The binder covered a surface of 5-hydroxyisourate hydrolase made of strands and the loops beside them. The strands offered leucine and histidine side chains, while the loops added charged residues and exposed backbone. The binder was a helical miniprotein of 89 residues that faced this surface with its second and third helices.

Target sequence: MAGRLTTHVLDTVHGTPASGVAVTLCDQDGNEIASGTTNADGRLDGPILDGDTFLPGRYTLEFGAGDYFRRVGLDLPEPAFLDVVVIAFGIADASSHYHVPLLISPYSYSTYRGS

Starting binder sequence: SNEEIEREARRLITSAAKKAYKFFEGDPEFVRQLKPLFQAVFDKIDAGEFDLAAESLEFILIFVKERDVNAYLLVKEEGERAVQLLNSL

Co-folded model of the target and the binder:
């Protein structure tokens, strides 16, 4: 049973899923492994990583929060305080589901390992 | 049975939602934000998308916690139990 990596983004200013957020997955060397854009539910249309490429290791997720908030109409400084949100995390068990959700606002974010 | 598990999850989610709405009655904008989020959980349950419903409910619990930890403490037992039940389906 192979694991998978998923995410979900909530816009806490508006209390809505954050649609159209650019999401990039990088390995520990900074190489882009995968990317996507959140859909209307604030999710990607599938795992960002699964199958034979889902391996133990150190990774980062990058979320285009500043671009998102400007697109939805907030007047942010240039550059935005939280422009790209970067979450460094580890995968120890390649048979497990890792869900890395993100709650964002222009000046704060929260993440946790979800189910 | 799965029908009994789903019914109990719906009961717990309904109870948690009502407690959250009551807690935040002085903040009608936040209640206005919460209601569609809870509705989306029920919509996913109706569609048989129980894993997505559980995940969406977790998001609501964290959203509530970040707004007011006392509201979270009020609803966490029912919310976490409902997540557990949904993940068992």
């Amino acid at each position: 049973m192979a694991g998978r990596l998923t995410t979900h983004v909530l816009d806490t200013v508006h209390g809505t899923p954050a649609s159209g957020v650019a999401v990039t997955l990088c390995d520990q060397d900074g190489n882009e492994i995968a990317s996507g854009t959140t859909n209307a539910d604030g999710r990607l249309d599938g795992p960002i990583l699964d199958g034979d490429t889902f391996l133990p290791g150190r990774y980062t997720l990058e979320f285009g929060a500043g671009d998102y908030f400007r697109r939805v109409g907030l007047d942010l400084p240039e550059p935005a305080f939280l422009d790209v949100v970067v979450i460094a995390f580890g995968i120890a068990d390649a048979s497990s589901h890792y869900h890395v959700p993100l709650l964002i606002s222009p000046y704060s974010y929260s993440t946790y390992r979800g189910s | 049975s799965n029908e009994e598990i789903e019914r109990e999850a719906r009961r717990l989610i309904t109870s948690a939602a009502k407690k959250a709405y009551k807690f935040f009655e002085g903040d009608p904008e936040f209640v206005r934000q919460l209601k569609p989020l809870f509705q989306a959980v029920f919509d996913k349950i109706d569609a048989g998308e129980f894993d997505l419903a559980a995940e969406s409910l977790e998001f609501i619990l964290i959203f509530v916690k970040e707004r007011d930890v006392n509201a979270y403490l009020l609803v966490k037992e029912e919310g976490e139990r409902a997540v557990q039940l949904l993940n068992s389906l």

All structures and effects on binding described here were computed, and none was measured. Each candidate was made from and compared with the template, meaning the best design up to that point.

## Candidate 1

With Phe63Gln and Val83Ser in place, the binder was predicted to underperform the template by far. Phe63, in helix 3, had rested against target Leu10, Thr12 and Gly15, whereas Val83, in helix 4, had only grazed target Ser115. The variant could not be placed reliably. Losing an aromatic contact was a plausible cause, though neither substitution was tested alone.

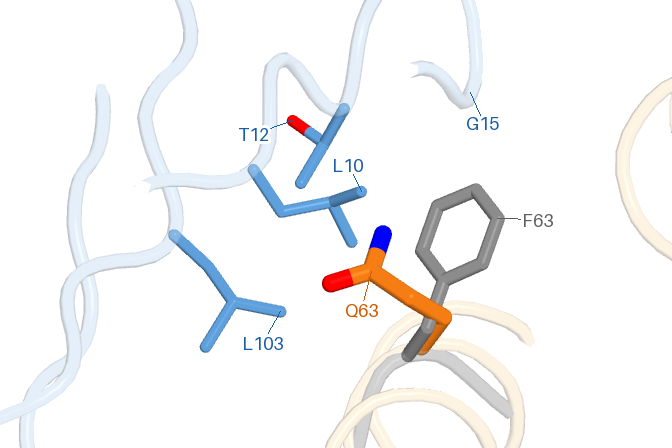
Phe63Gln is overlaid on the template's pose, with the old side chain gray, the new one orange, and target Leu10, Thr12, Gly15 and Leu103 blue. The close-ups each come from a single predicted structure, whose polar contacts are dashed; the text counts only contacts that most of the models share.

## Candidate 2

The Leu52Lys and Ile62Val variant was predicted to bind about as well as the template, which was retained. Both helix 3 positions kept their roles: Lys52 lay against target Arg43 and hydrogen-bonded to it through the binder's backbone, and the smaller Val62 still reached target Leu103 and Tyr112.

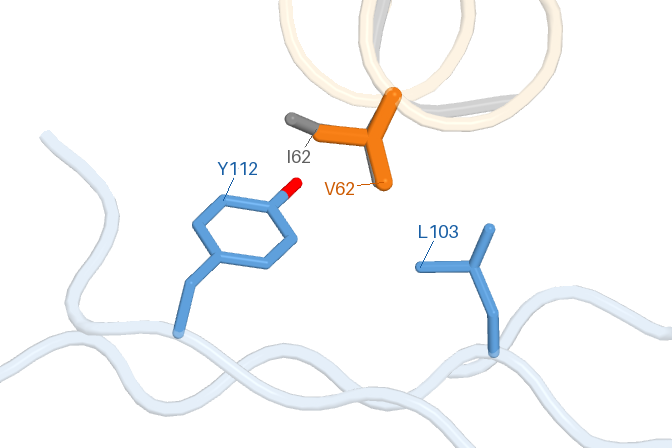
Ile62Val is shown beside target Leu103 and Tyr112.

## Candidate 3

With Glu58Asp and Phe63Met in place, predicted binding fell steeply. Glu58, in helix 3, had hydrogen-bonded to the backbone and side chain of target Ser115. No dependable complex emerged, so the shorter acid, the missing ring or both could have been responsible.

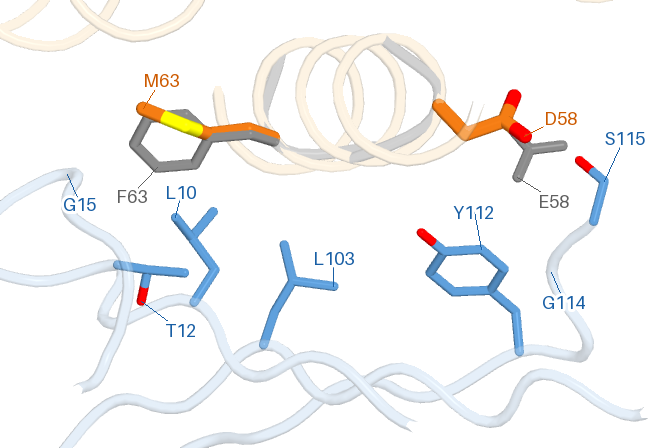
Phe63Met and Glu58Asp are overlaid on the template's pose near target Leu10, Thr12, Tyr112 and Ser115.

## Candidate 4

In the presence of Gln33His and Glu55Asp, modelled binding appeared greatly diminished. Gln33, in helix 2, had hydrogen-bonded to the backbone of target Val13. Glu55, in helix 3, had formed hydrogen bonds with target His8 and His99 and a salt bridge with target Arg43. Such bonds depend on reach and geometry, but the variant's placement was too uncertain to show which suffered.

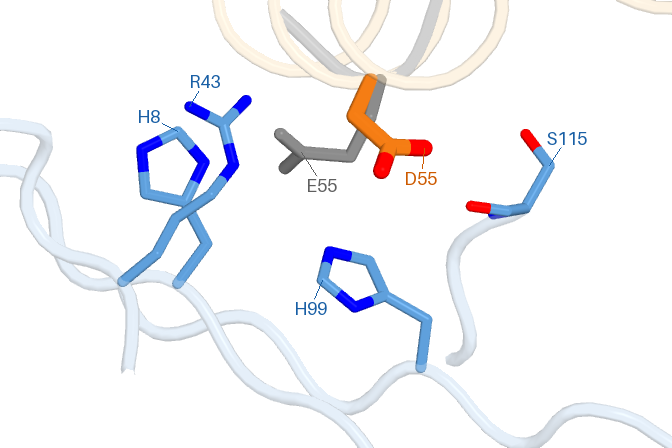
Glu55Asp is overlaid on the template's pose near target His8, Arg43, His99 and Ser115.

## Candidate 5

What happened with Phe59Ile was that predicted binding went down. From the middle of helix 3, Phe59 had touched target His8, Val9, Leu10, Pro101, Leu102, Leu103 and Tyr112. Isoleucine gave no trustworthy arrangement, suggesting that this particular template relied on the ring's broad coverage.

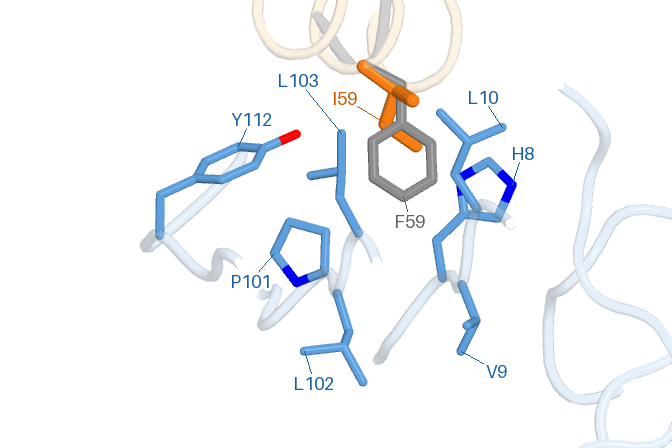
Phe59Ile is overlaid on the template's pose among target His8, Leu10, Pro101, Leu103 and Tyr112.

## Candidate 6

Our model estimated that Ile62Val with Glu66Leu boosted binding greatly, and this candidate became the template. Val62 stayed against target Leu103 and Tyr112. One turn along helix 3, position 66 exchanged a hydrogen bond to target Ser110 for nonpolar contact with target Leu103. Binder Glu55 meanwhile lost its hydrogen bonds to target His8 and His99. Covering a leucine with another leucine may have driven the gain, although Glu66Leu was never tried alone.

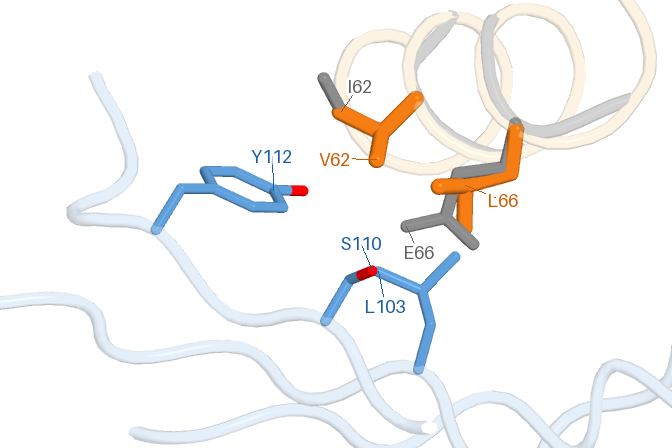
Ile62Val and Glu66Leu are shown with target Leu103, Ser110 and Tyr112.

## Candidate 7

With Leu61Phe and Phe63Leu in place, the modelled binder appeared to fall far short of the template. Leu61, in helix 3, had made no consistent target contact, and the variant found no convincing position. Leucine may have been a poor stand-in for the flat ring against target Leu10, Thr12 and Gly15, but added bulk at binder position 61 could also have hurt.

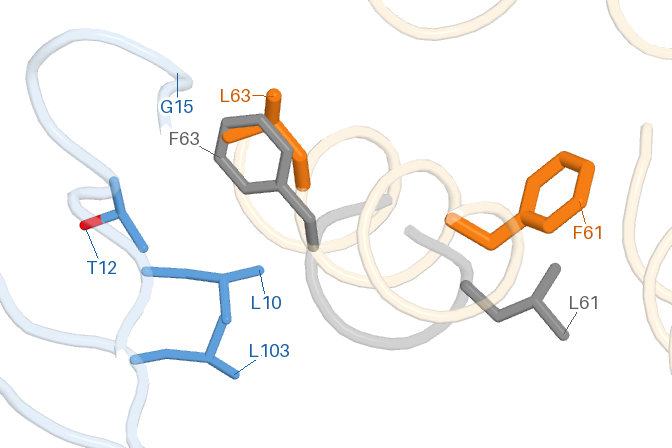
Phe63Leu and Leu61Phe are shown with target Leu10, Thr12, Gly15 and Leu103.

## Candidate 8

The Ser56Asp and Phe63Tyr variant was predicted to bind better, and both substitutions were carried forward. In helix 3, Asp56 turned a hydrogen bond with target Arg43 into a salt bridge, though it sat near the like charge of target Asp41. Tyr63 preserved the ring's contacts, reached target Leu103 and hydrogen-bonded to the backbone of target Thr12. Either substitution could have supplied the benefit.

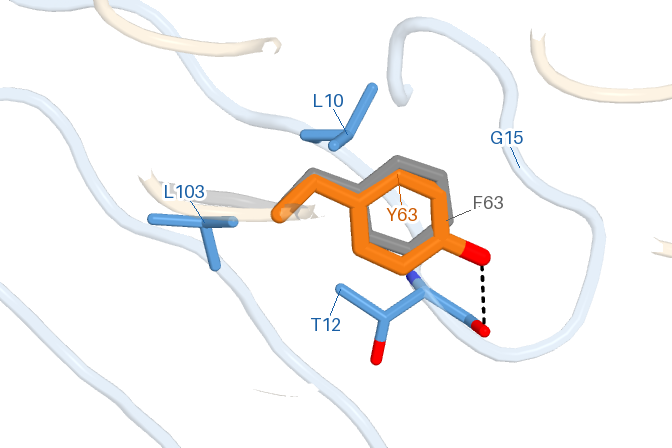
Phe63Tyr is shown against target Leu10, Thr12, Gly15 and Leu103.

## Candidate 9

With Lys44Ser in place, computed binding fell sharply. Lys44, in helix 2, had formed a salt bridge with target Asp41 despite lying near target Arg43. Serine, short and uncharged, made no lasting contact, and binder Phe59 also lost touch with target Tyr112. The bridge seemed to have outweighed the nearby repulsion.

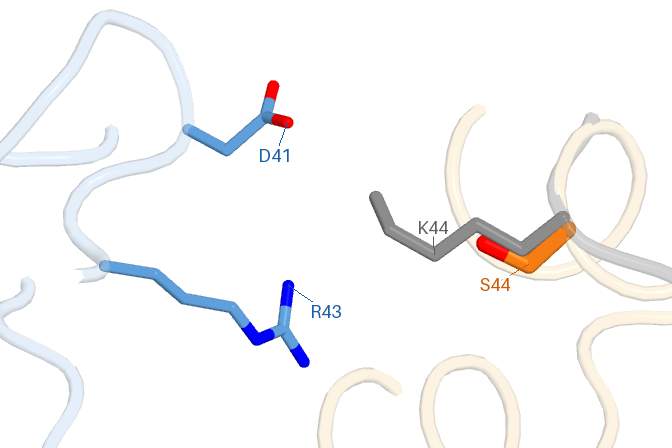
Lys44Ser is shown with target Asp41 and Arg43.

## Candidate 10

In the presence of Leu66Phe, predicted binding appeared diminished. Leu66 had nestled against target Leu103 and Ser110 in this template, while phenylalanine only brushed target Ser108 and Ser110. The larger, rigid ring probably could not settle where leucine had.

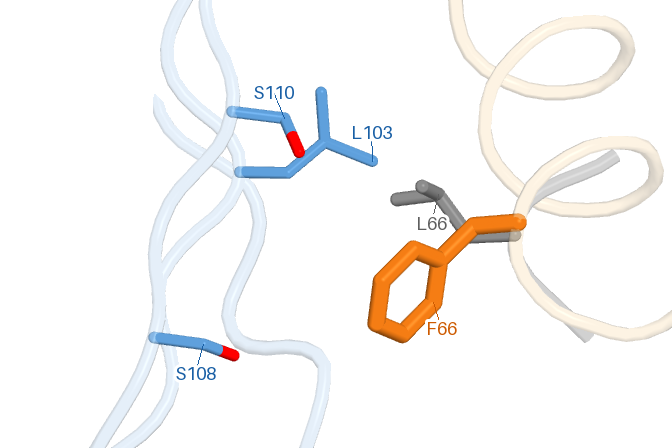
Leu66Phe is shown near target Leu103, Ser108 and Ser110.

## Candidate 11

What happened with Phe59Ile on this template was that predicted binding went up, and the substitution was kept. Ile59 touched a smaller patch, target His8, Leu10 and Leu103, and its backbone hydrogen-bonded to target Tyr112. The same substitution had been unfavorable in candidate 5, before the binder acquired Asp56, Val62, Tyr63 and Leu66. Those neighbors may have secured the helix enough for a compact side chain to suit the site.

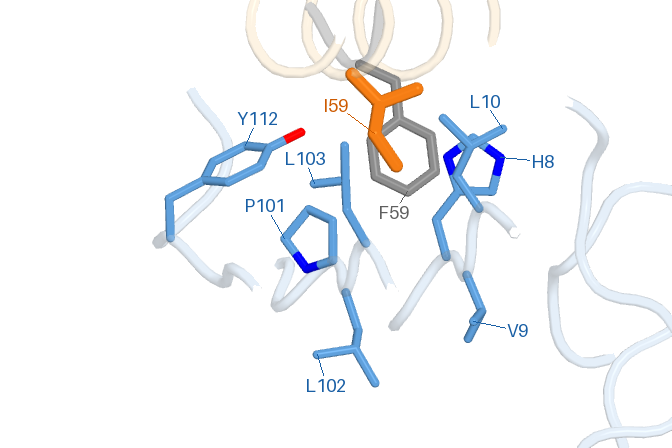
Phe59Ile is shown among target His8, Leu10, Pro101, Leu103 and Tyr112.

## Candidate 12

Our model estimated that Asp56Ala diminished binding severely. Alanine could not form the salt bridge with target Arg43, and the complex was no longer modelled with confidence. Relief from repulsion by target Asp41 apparently did not make up for that loss.

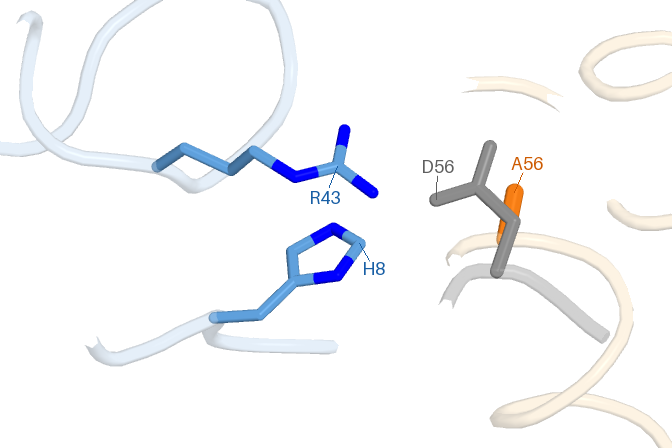
Asp56Ala is shown near target His8 and Arg43.

## Candidate 13

With Asp51Asn and Asp56Glu in place, the binder was expected to underperform the template. Position 51, in helix 3, lost a faint contact with target Arg4. Glu56 still bridged to target Arg43, but binder Gln33 lost its hydrogen bond to target Val13. The longer acid may have shifted the binder, though the two substitutions were not separated.

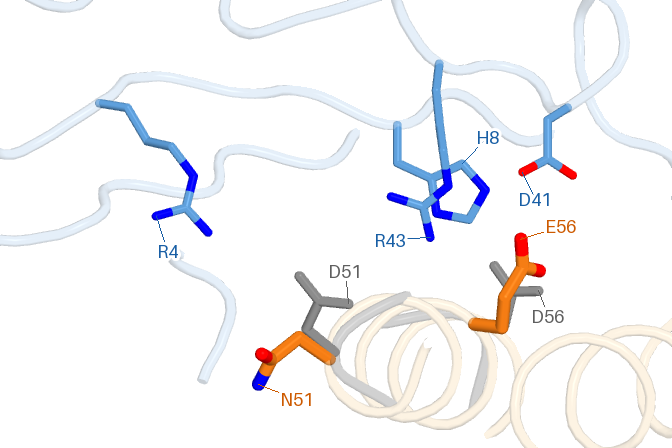
Asp56Glu and Asp51Asn are shown with target Arg4, His8, Asp41 and Arg43.

## Candidate 14

The Lys44Ile variant bound far worse in the predictions. Isoleucine made no stable contact, so the salt bridge to target Asp41 disappeared, as did the bond from binder Gln33 to target Val13. Since both a small polar and a hydrophobic replacement fared badly, lysine's charge and reach were probably what mattered.

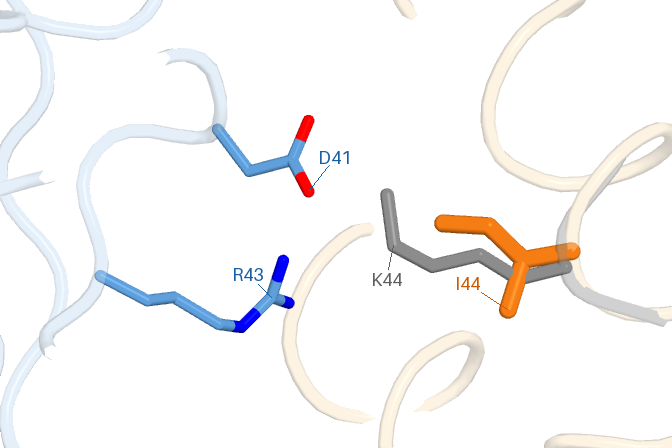
Lys44Ile is shown beside target Asp41 and Arg43.

## Candidate 15

With Leu37Phe and Glu55Arg in place, modelled binding dropped heavily. In helix 2, Phe37 extended leucine's contact with target Gly15 to target Leu10, Thr16 and Pro17. Arg55 gained a hydrogen bond to the backbone of target Ser115, but gave up the bridge to target Arg43 and approached the positive target Arg4. Binder Gln33 and Leu52 lost their hydrogen bonds too. Charge reversal, crowding by the ring or both may have outweighed the added contacts.

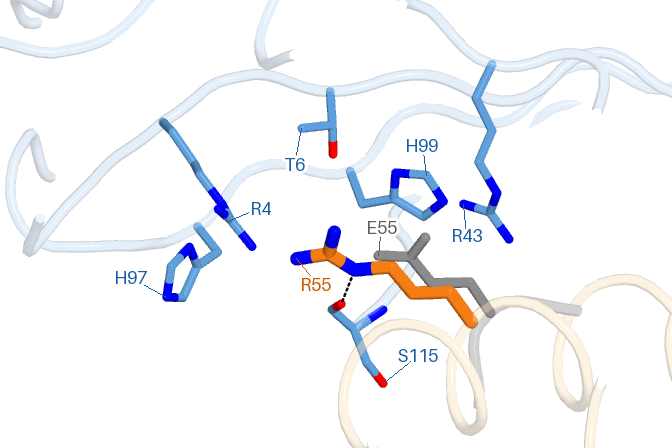
Glu55Arg is shown with target Arg4, Arg43, His99 and Ser115.

## Candidate 16

In the presence of Gln33Lys and Ile59Met, computed binding appeared essentially unaffected, and the template was retained. Like glutamine, Lys33 bonded to the backbone of target Val13 and lay against target His14 and Gly15. Met59 kept isoleucine's packing partners and added target Pro101, but lacked the hydrogen bond to target Tyr112.

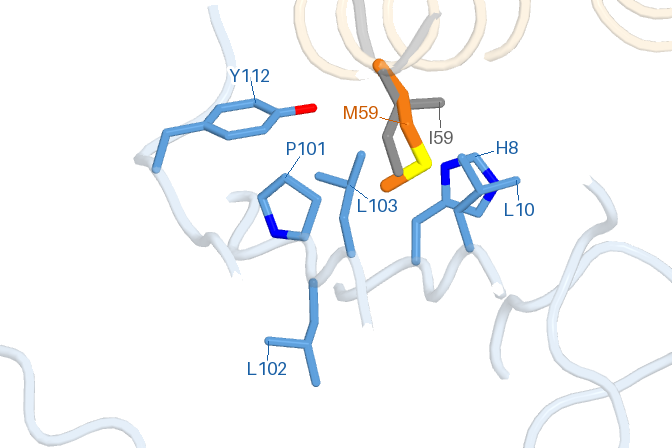
Ile59Met is shown among target His8, Leu10, Pro101, Leu103 and Tyr112.

## The best design and what the target favored

Candidate 11 was the best overall and was predicted to bind far better than the start. It carried Ser56Asp, Phe59Ile, Ile62Val, Phe63Tyr and Glu66Leu.

Final binder sequence: SNEEIEREARRLITSAAKKAYKFFEGDPEFVRQLKPLFQAVFDKIDAGEFDLAAEDLEIILVYVKLRDVNAYLLVKEEGERAVQLLNSL

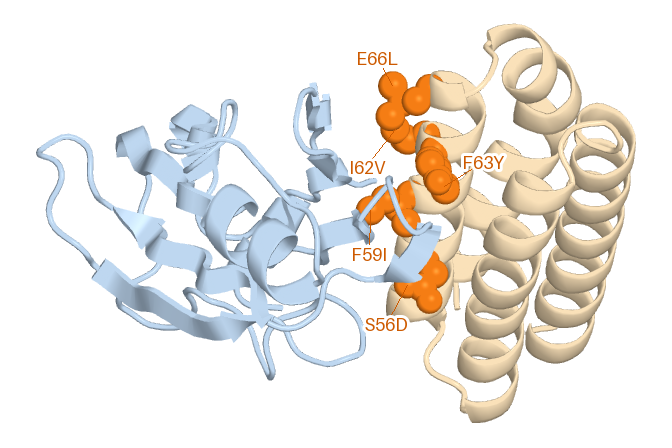
The whole final complex is shown with the target pale blue, the binder pale orange and the side chains that differ from the start as orange spheres.

The predictions favored a hydrophobic face on helix 3 over target Leu10 and Leu103, with valine or isoleucine at binder position 62, an aromatic ring at 63 (tyrosine in the best design) and leucine at 66. Position 59 depended on its surroundings: phenylalanine was preferred at first, and isoleucine once its neighbors had changed.

Around that face, they favored complementary charges, with binder Lys44 opposite target Asp41, and binder Glu55 and Asp56 opposite target Arg43. Binder Gln33 and Glu58 supplied hydrogen bonds to exposed target backbone at the edges. The clearest things to avoid were removing the charge at binder position 44 or 56 and putting phenylalanine at 66. Losing the ring at 63, or shortening or reversing the acid at 55, also looked unfavorable, though that evidence came only from paired substitutions.